# Nanobody substitutions against a bacterial response regulator

The starting design is a 119-residue nanobody (VHH) set against a largely hydrophobic face of a bacterial response regulator, whose sequence here may cover only one domain. All structures and binding effects described are computed, not measured.

Target: MKKILIVDDSVSIANAMRRALESLRYEVETLHESATFFDGRVTAFDPDLLILDINMPRFDGFYVLEMAKKINTCPRAKFLMCSTKIFEQDLNRARSLGADDFLIKPFNAAELTAKISALIGPP

Starting nanobody: QVQLVESGGGLVQAGGSLRLSCAASGSVSNILQLGWYRQAPGKQRELVAAIRGNGSISYADSVKGRFTISRDNAKNTVYLQMNSLKPGDTAVYYCNLLQALPHRAVLYWGQGTQVTVSS

Computed backbone of the complex, before any changes:
């Protein structure tokens, strides 16, 4: 069963994604505070995919991505960055930091599923 | 600024033990992680053991039951006790410290200490 971690400070958005992905038989966990990313929980979960929101308090998604790569927190994971706006500058930055793809809010379940299937395959 | 100084590496026969130390100095506060990593020739640097700010500990599967990470907060020092050493443990061992600042995290690495395990 493929494991997906959703890191998004919006509880409602993260829970909506969780419900959609669990209905498709993915194993899903959520984190709502970027500072808790480094407390050991993510390493123990060992996700296949991270869906990482860019705009978060304290540490934004770019810093989480950069540090996760530098300290090898998620060695098997693909990184799907998530944002409310199309920013060519942000796309370039995400790619340079090692992100695998980008998802623009708002999106429907089909768009989410297509991105996930392309990155990590079926559940 | 934070500076990290490793010590305790060396040559040891298989089955032996070593204790690595990493002393942190400078503005050491708001630690997210203190870790030991290793890199053998021709391989990627890998996590060996880590202690997080909340006290949680992780080990690589290859060292579980043989290595123990510990911390002395009064001395700002992290240790790696390595028992039952195998030739496959031969590597340069690095300590690191991930520090939280208000709007970013800063990563510090030591210079590394060589561990060589002879058969």

Residues are numbered sequentially along each chain, not by an antibody scheme. From the nanobody's CDR3, Leu98 rests against target Phe38 and Met67, Arg104 against Tyr63, and Leu107 against Lys70 and Ile71. Leu32 of CDR1 meets target Phe59, while framework Tyr37 touches target Ile71 and hydrogen-bonds to its backbone.

CDR2 covers a more polar area. Its Arg52 lies over target Asp39 and Gly40 and hydrogen-bonds to Thr43, and its Asn54 and Ser56 bond to the backbone of target Asp39. Each mutant is built on the running best, initially this design, and all substitutions are in the nanobody.

## Pro102Arg

One would expect the Pro102Arg mutant to bind about as tightly as the running best, so it is not kept. Pro102 in CDR3 only grazes target Arg58. Arginine makes a backbone hydrogen bond to that residue, but a bond at the rim, competing with water, may be worth little.

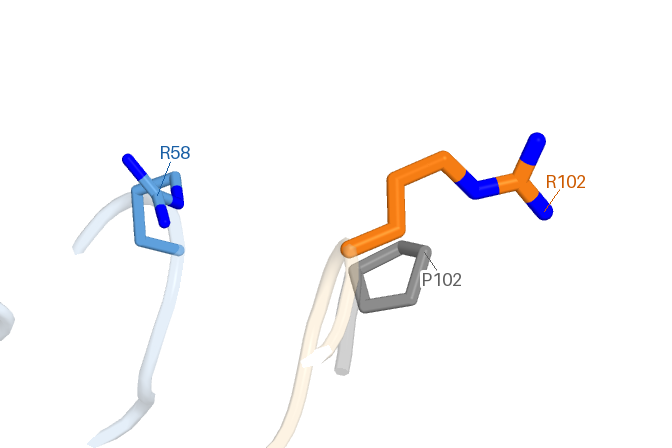
Pro102Arg near target Arg58, with the old side chain in gray, the new one in orange and the target in blue. Throughout, dashed lines are the polar contacts of just the one model drawn; the discussion ignores those that don't recur across predictions.

## Ser58Met and Leu98Ile

Once Ser58Met and Leu98Ile are made, the predicted interaction is weakened, and both are dropped. The nanobody's Ser58, in CDR2, brushes target Thr43, while Leu98 sits against target Phe38 and Met67. The mutant cannot be placed reliably on the target, so its contacts are unknown and neither substitution can be singled out.

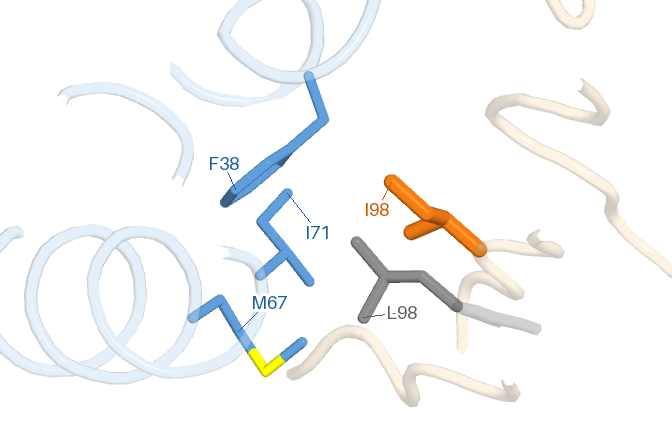
Leu98Ile with target Phe38, Met67 and Ile71.

## Leu98Ile and Pro102Asn

With Leu98Ile and Pro102Asn in place, predicted binding falls, and the running best stands. Again there is no dependable model of the complex. Leu98 is more closely engaged than Pro102, and isoleucine is common to this mutant and the last, so suspicion falls on it without being confirmed.

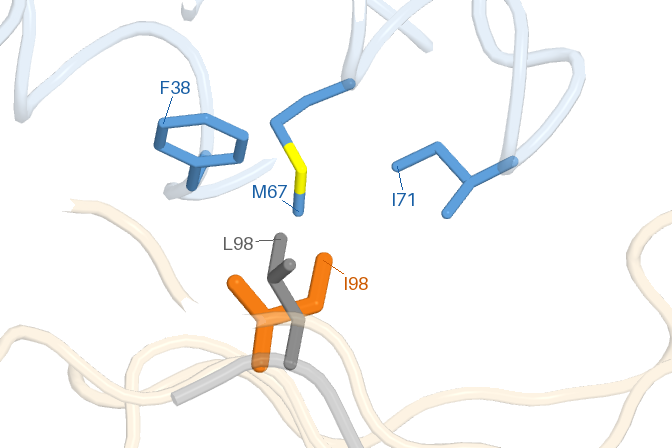
Leu98Ile beside target Phe38, Met67 and Ile71.

## Leu32Val and Arg104Phe

One would expect the mutant with Leu32Val and Arg104Phe to bind more weakly than the running best, and it is set aside. Valine shortens the side chain that reaches target Phe59, and phenylalanine puts a rigid ring where a flexible arginine lies along target Tyr63. Either could matter, and the mutant's placement is too uncertain to tell.

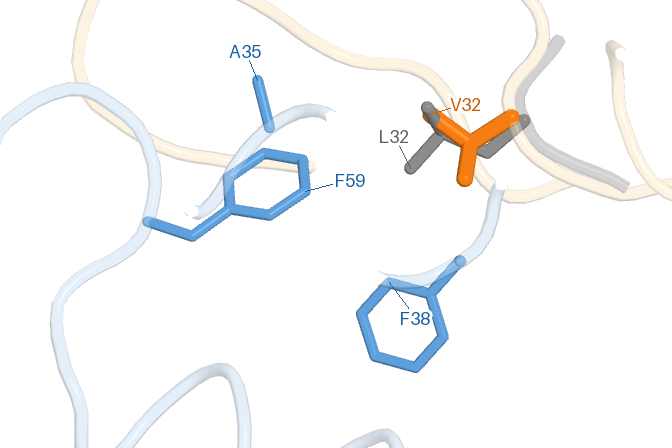
Leu32Val with target Ala35, Phe38 and Phe59.

## Leu98Val

Once Leu98Val is made, the modelled interaction is undermined, so leucine stays. This single substitution is enough to leave the binding arrangement uncertain. Valine and isoleucine both branch at the beta carbon, close to the backbone, whereas leucine branches farther out. That shape plausibly suits target Phe38 and Met67 better, which would fit both isoleucine mutants too.

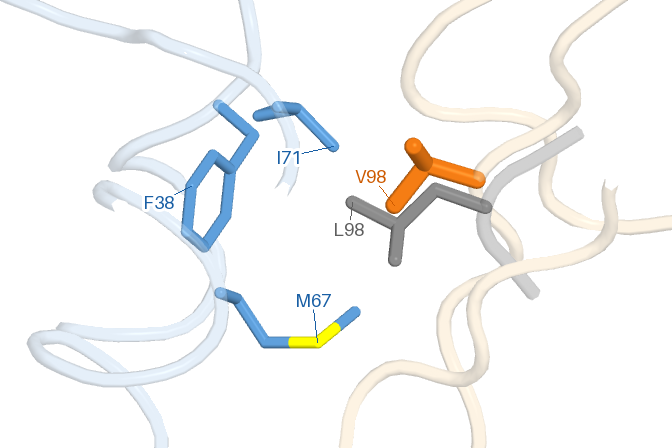
Leu98Val with target Phe38, Met67 and Ile71.

## Ala105Pro and Leu107Val

With Ala105Pro and Leu107Val in place, predicted binding rises sharply, and this mutant becomes the running best. Ala105 in CDR3 only skims target Phe59 and Met67, whereas proline nestles among Phe38, Phe59, Tyr63 and Met67. Val107 keeps the contact with target Ile71 and trades Lys70 for Met67. Elsewhere, framework Arg45 gains a backbone hydrogen bond to target Asn72, and the nanobody's Asn54 loses its bond to Asp39.

Proline's compact ring probably fills the aromatic hollow and may stiffen the loop, while valine faces wholly nonpolar partners. Because they arrive together, the credit cannot be divided.

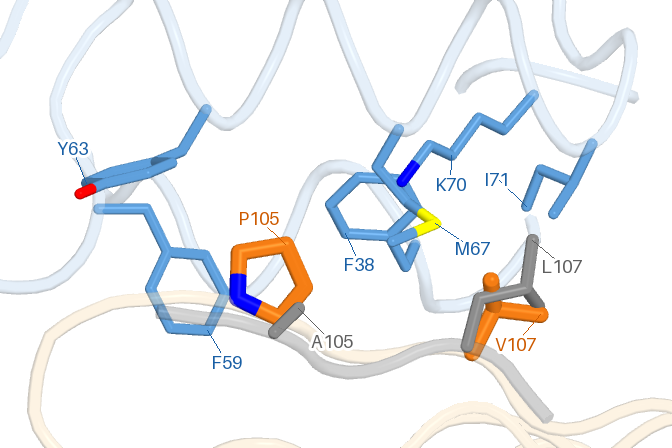
Ala105Pro and Leu107Val with target Phe38, Phe59, Tyr63, Met67, Lys70 and Ile71.

## Leu32Phe and Pro102Gln

One would expect the mutant with Leu32Phe and Pro102Gln to bind far more weakly than the running best, which is retained. Leu32 now touches both Phe38 and Phe59 of the target, while Pro102 remains at the fringe by Arg58. No trustworthy complex emerges for the mutant. A phenyl ring may be too bulky at position 32, though glutamine could share the blame.

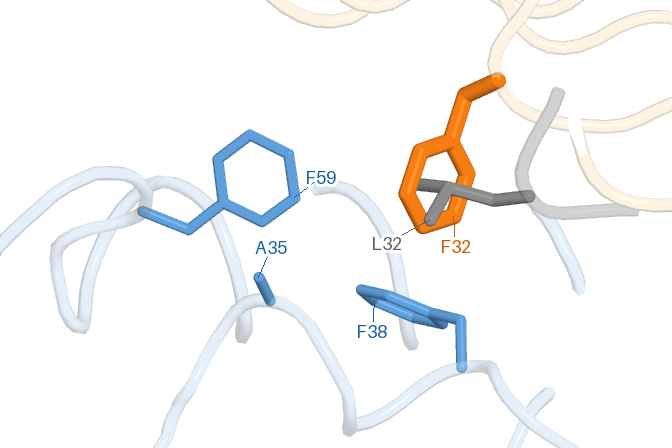
Leu32Phe with target Ala35, Phe38 and Phe59.

## Arg52Asn and His103Phe

Once Arg52Asn and His103Phe are made, the predicted interaction is severely undermined, and neither is kept. Asparagine may be too short to cover target Asp39 and Gly40 as Arg52 does. His103 in CDR3 lightly touches target Arg58, Phe59, Asp60 and Tyr63, a partly charged area that may not welcome phenylalanine. Without a reliable placement, both explanations remain guesses.

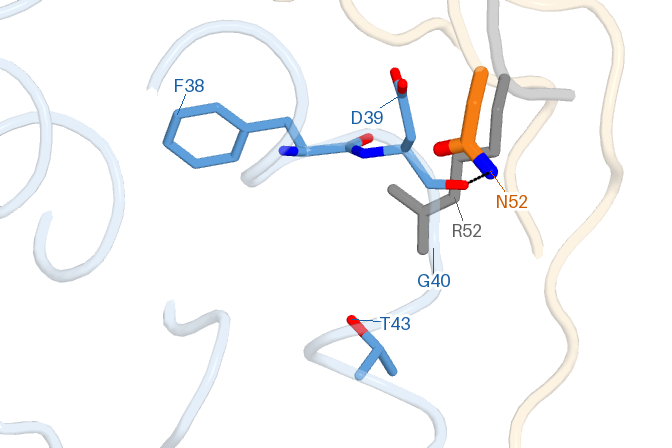
Arg52Asn with target Phe38, Asp39, Gly40 and Thr43.

## Ser58Asp and Pro105Phe

With Ser58Asp and Pro105Phe in place, predicted binding falls steeply, and the pair is discarded. The nanobody's position 58 goes from brushing target Gly40 to hydrogen-bonding with Thr43. Phe105 keeps proline's partners and adds a backbone hydrogen bond to target Tyr63, and the nanobody's Asn54 re-engages Asp39.

However, nanobody Leu32 loses target Phe59, and Arg45 loses its bond to target Asn72. The large ring may push neighboring contacts apart, or the new negative charge may be unfavorable near target Asp39. Extra hydrogen bonds do not guarantee a better fit.

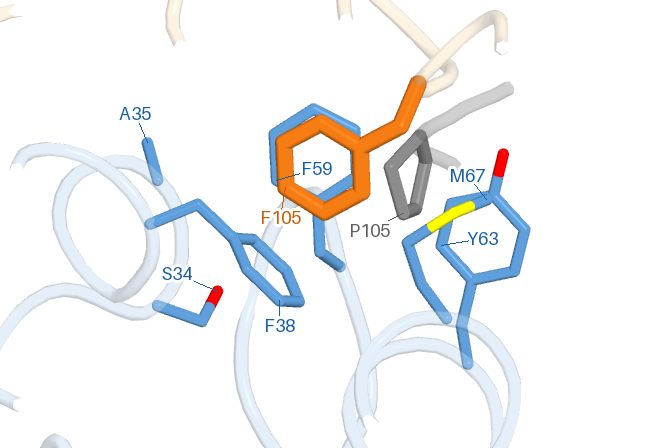
Pro105Phe with target Ser34, Ala35, Phe38, Phe59, Tyr63 and Met67.

## Arg52Tyr

One would expect the Arg52Tyr mutant to bind more tightly than the running best, and it takes over that role. Tyrosine still lies across target Asp39 and Gly40 but gives up arginine's hydrogen bond to Thr43. Nearby, nanobody Asn54 recovers its bond to the Asp39 backbone. Glycine leaves the main chain exposed, and a flat ring may cover it especially well. Broad coverage seems to count for more than positive charge here, consistent with the earlier asparagine mutant.

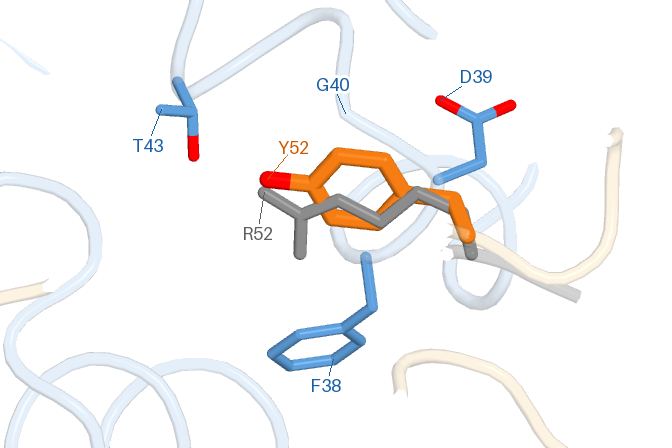
Arg52Tyr with target Phe38, Asp39, Gly40 and Thr43.

## Pro102Glu

Once Pro102Glu is made, the predicted interaction is essentially preserved, and the running best is unchanged. Like proline, glutamate makes only glancing contact with target Arg58, and no salt bridge appears. Since arginine is also neutral in effect here, this side chain probably faces mostly solvent.

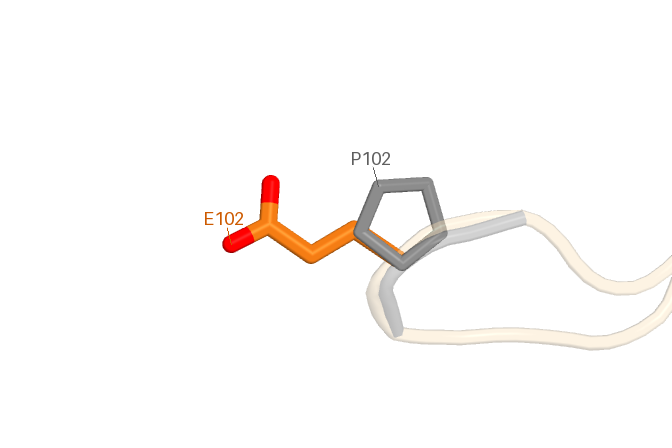
Pro102Glu, with no target residue close enough to be drawn.

## Pro105Leu

With Pro105Leu in place, predicted binding falls, so proline stays. Leucine keeps the contacts with target Phe38, Phe59 and Met67, and adds both contact and a backbone hydrogen bond with Tyr63. Yet nanobody Leu32 loses target Phe38 and Phe59, and Arg104 loses target Tyr63. As with phenylalanine, a larger residue seems to win its own contacts at its neighbors' expense, and proline's restraint on the loop is gone.

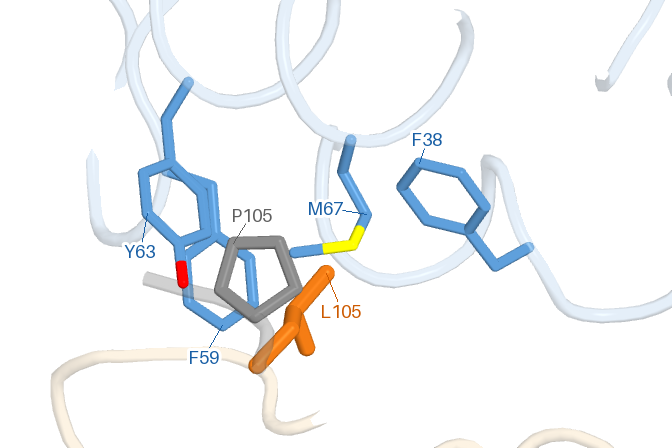
Pro105Leu with target Phe38, Phe59, Tyr63 and Met67.

## Ser29Phe and Pro102Glu

One would expect the mutant with Ser29Phe and Pro102Glu to bind about as tightly as the running best, and it is not adopted. Position 29 in CDR1 has no lasting target contact as either residue. The nanobody's Glu102 and Leu101 form backbone hydrogen bonds to target Arg58, again with no evident benefit.

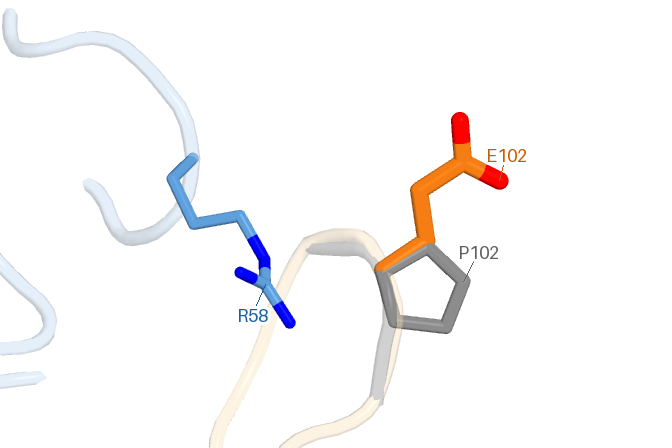
Pro102Glu near target Arg58.

## Leu34Met and Pro102Glu

Once Leu34Met and Pro102Glu are made, the computed interaction is much as before, and neither is carried forward. Position 34 in CDR1 does not steadily engage the target with either side chain, so a conservative swap plausibly goes unnoticed. Glu102 again makes a backbone hydrogen bond to target Arg58.

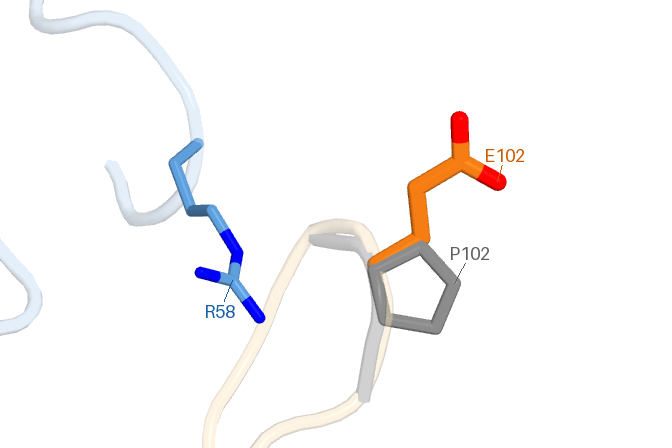
Pro102Glu beside target Arg58.

## Ser58Ala

With Ser58Ala in place, predicted binding stays roughly level, and serine is retained. The nanobody's Ser58 has only faint contact with target Gly40 and Thr43, and alanine has none that persists. The hydroxyl therefore seems dispensable.

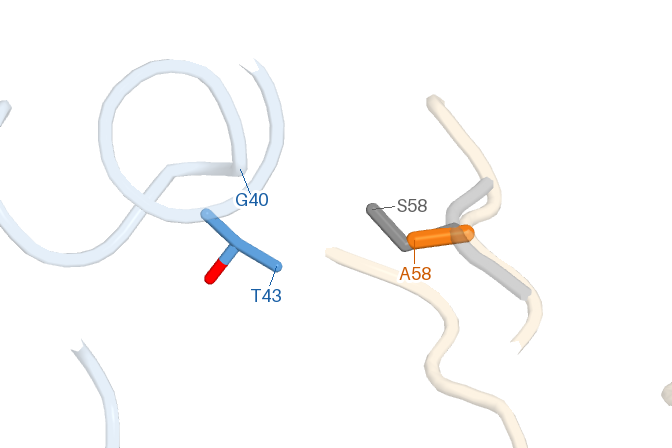
Ser58Ala with target Gly40 and Thr43.

## Leu101Tyr

One would expect the Leu101Tyr mutant to bind more weakly than the running best, so leucine remains. Both side chains at this CDR3 position only graze target Phe59, and the contacts do not explain the decline.

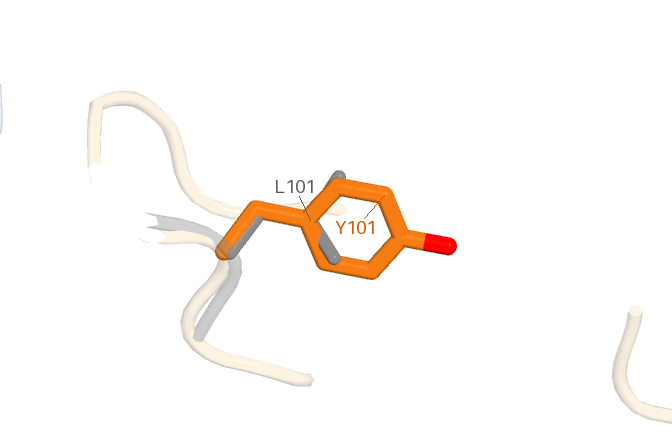
Leu101Tyr, with no target residue near enough to be drawn.

## Asn54Arg

Once Asn54Arg is made, the predicted interaction is greatly weakened, and the substitution is dropped. Asn54 hydrogen-bonds to the backbone of target Asp39, whereas arginine hardly reaches that residue despite their opposite charges. The lost bond may not be the whole cause, since the Ala105Pro and Leu107Val mutant also lacks it. A long, charged side chain may simply sit poorly in this CDR2 turn.

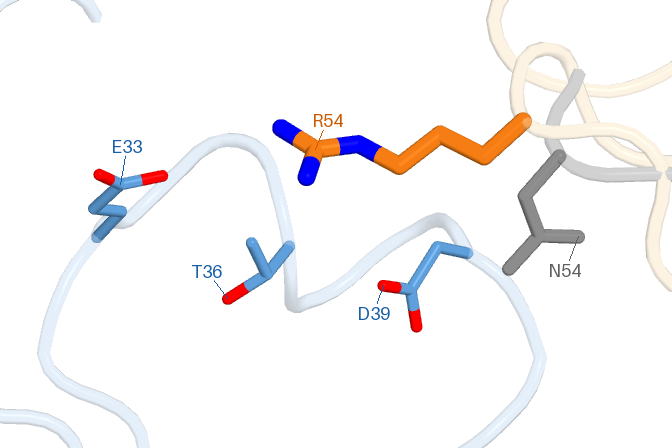
Asn54Arg with target Glu33, Thr36 and Asp39.

## The resulting design

The best design overall carries Arg52Tyr, Ala105Pro and Leu107Val. It is predicted to bind far better than the start, with a confidently modelled interface in which framework Trp109 also meets target Ile71.

Final nanobody: QVQLVESGGGLVQAGGSLRLSCAASGSVSNILQLGWYRQAPGKQRELVAAIYGNGSISYADSVKGRFTISRDNAKNTVYLQMNSLKPGDTAVYYCNLLQALPHRPVVYWGQGTQVTVSS

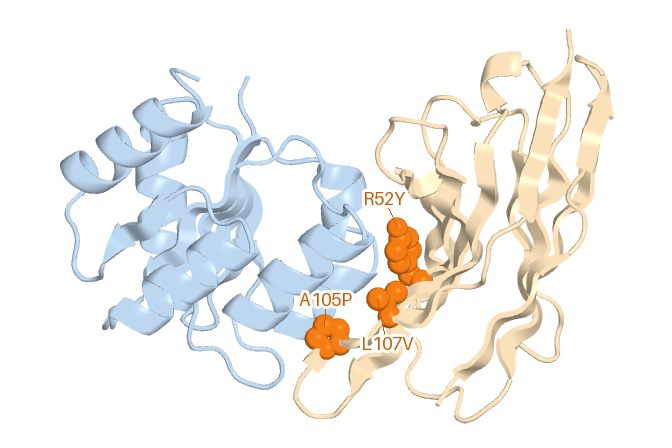
The whole final complex, with the target in pale blue, the nanobody in pale orange and the side chains that differ from the start as orange spheres.

## What this target wants from a binder

The predictions favor close-fitting nonpolar side chains over target Phe38, Phe59, Tyr63, Met67 and Ile71. On the nanobody, that means leucine at 98 and a compact proline at 105, paired with valine at 107. Leu32 and Arg104 appear worth keeping, although neither is changed alone. Framework Tyr37, Arg45 and Trp109 complete the contact around target Ile71 and Asn72.

At target Asp39 and Gly40, the models favor a flat tyrosine at nanobody position 52, with the small polar Asn54 and Ser56 bonding to the target backbone.

They disfavor beta-branched residues at nanobody position 98, larger ones at 105, arginine at 54 and tyrosine at 101. The substitutions tried at nanobody positions 29, 34, 58 and 102 bring no predicted gain, and neither opposite charges nor added hydrogen bonds at the rim appear to replace a snug fit at the center.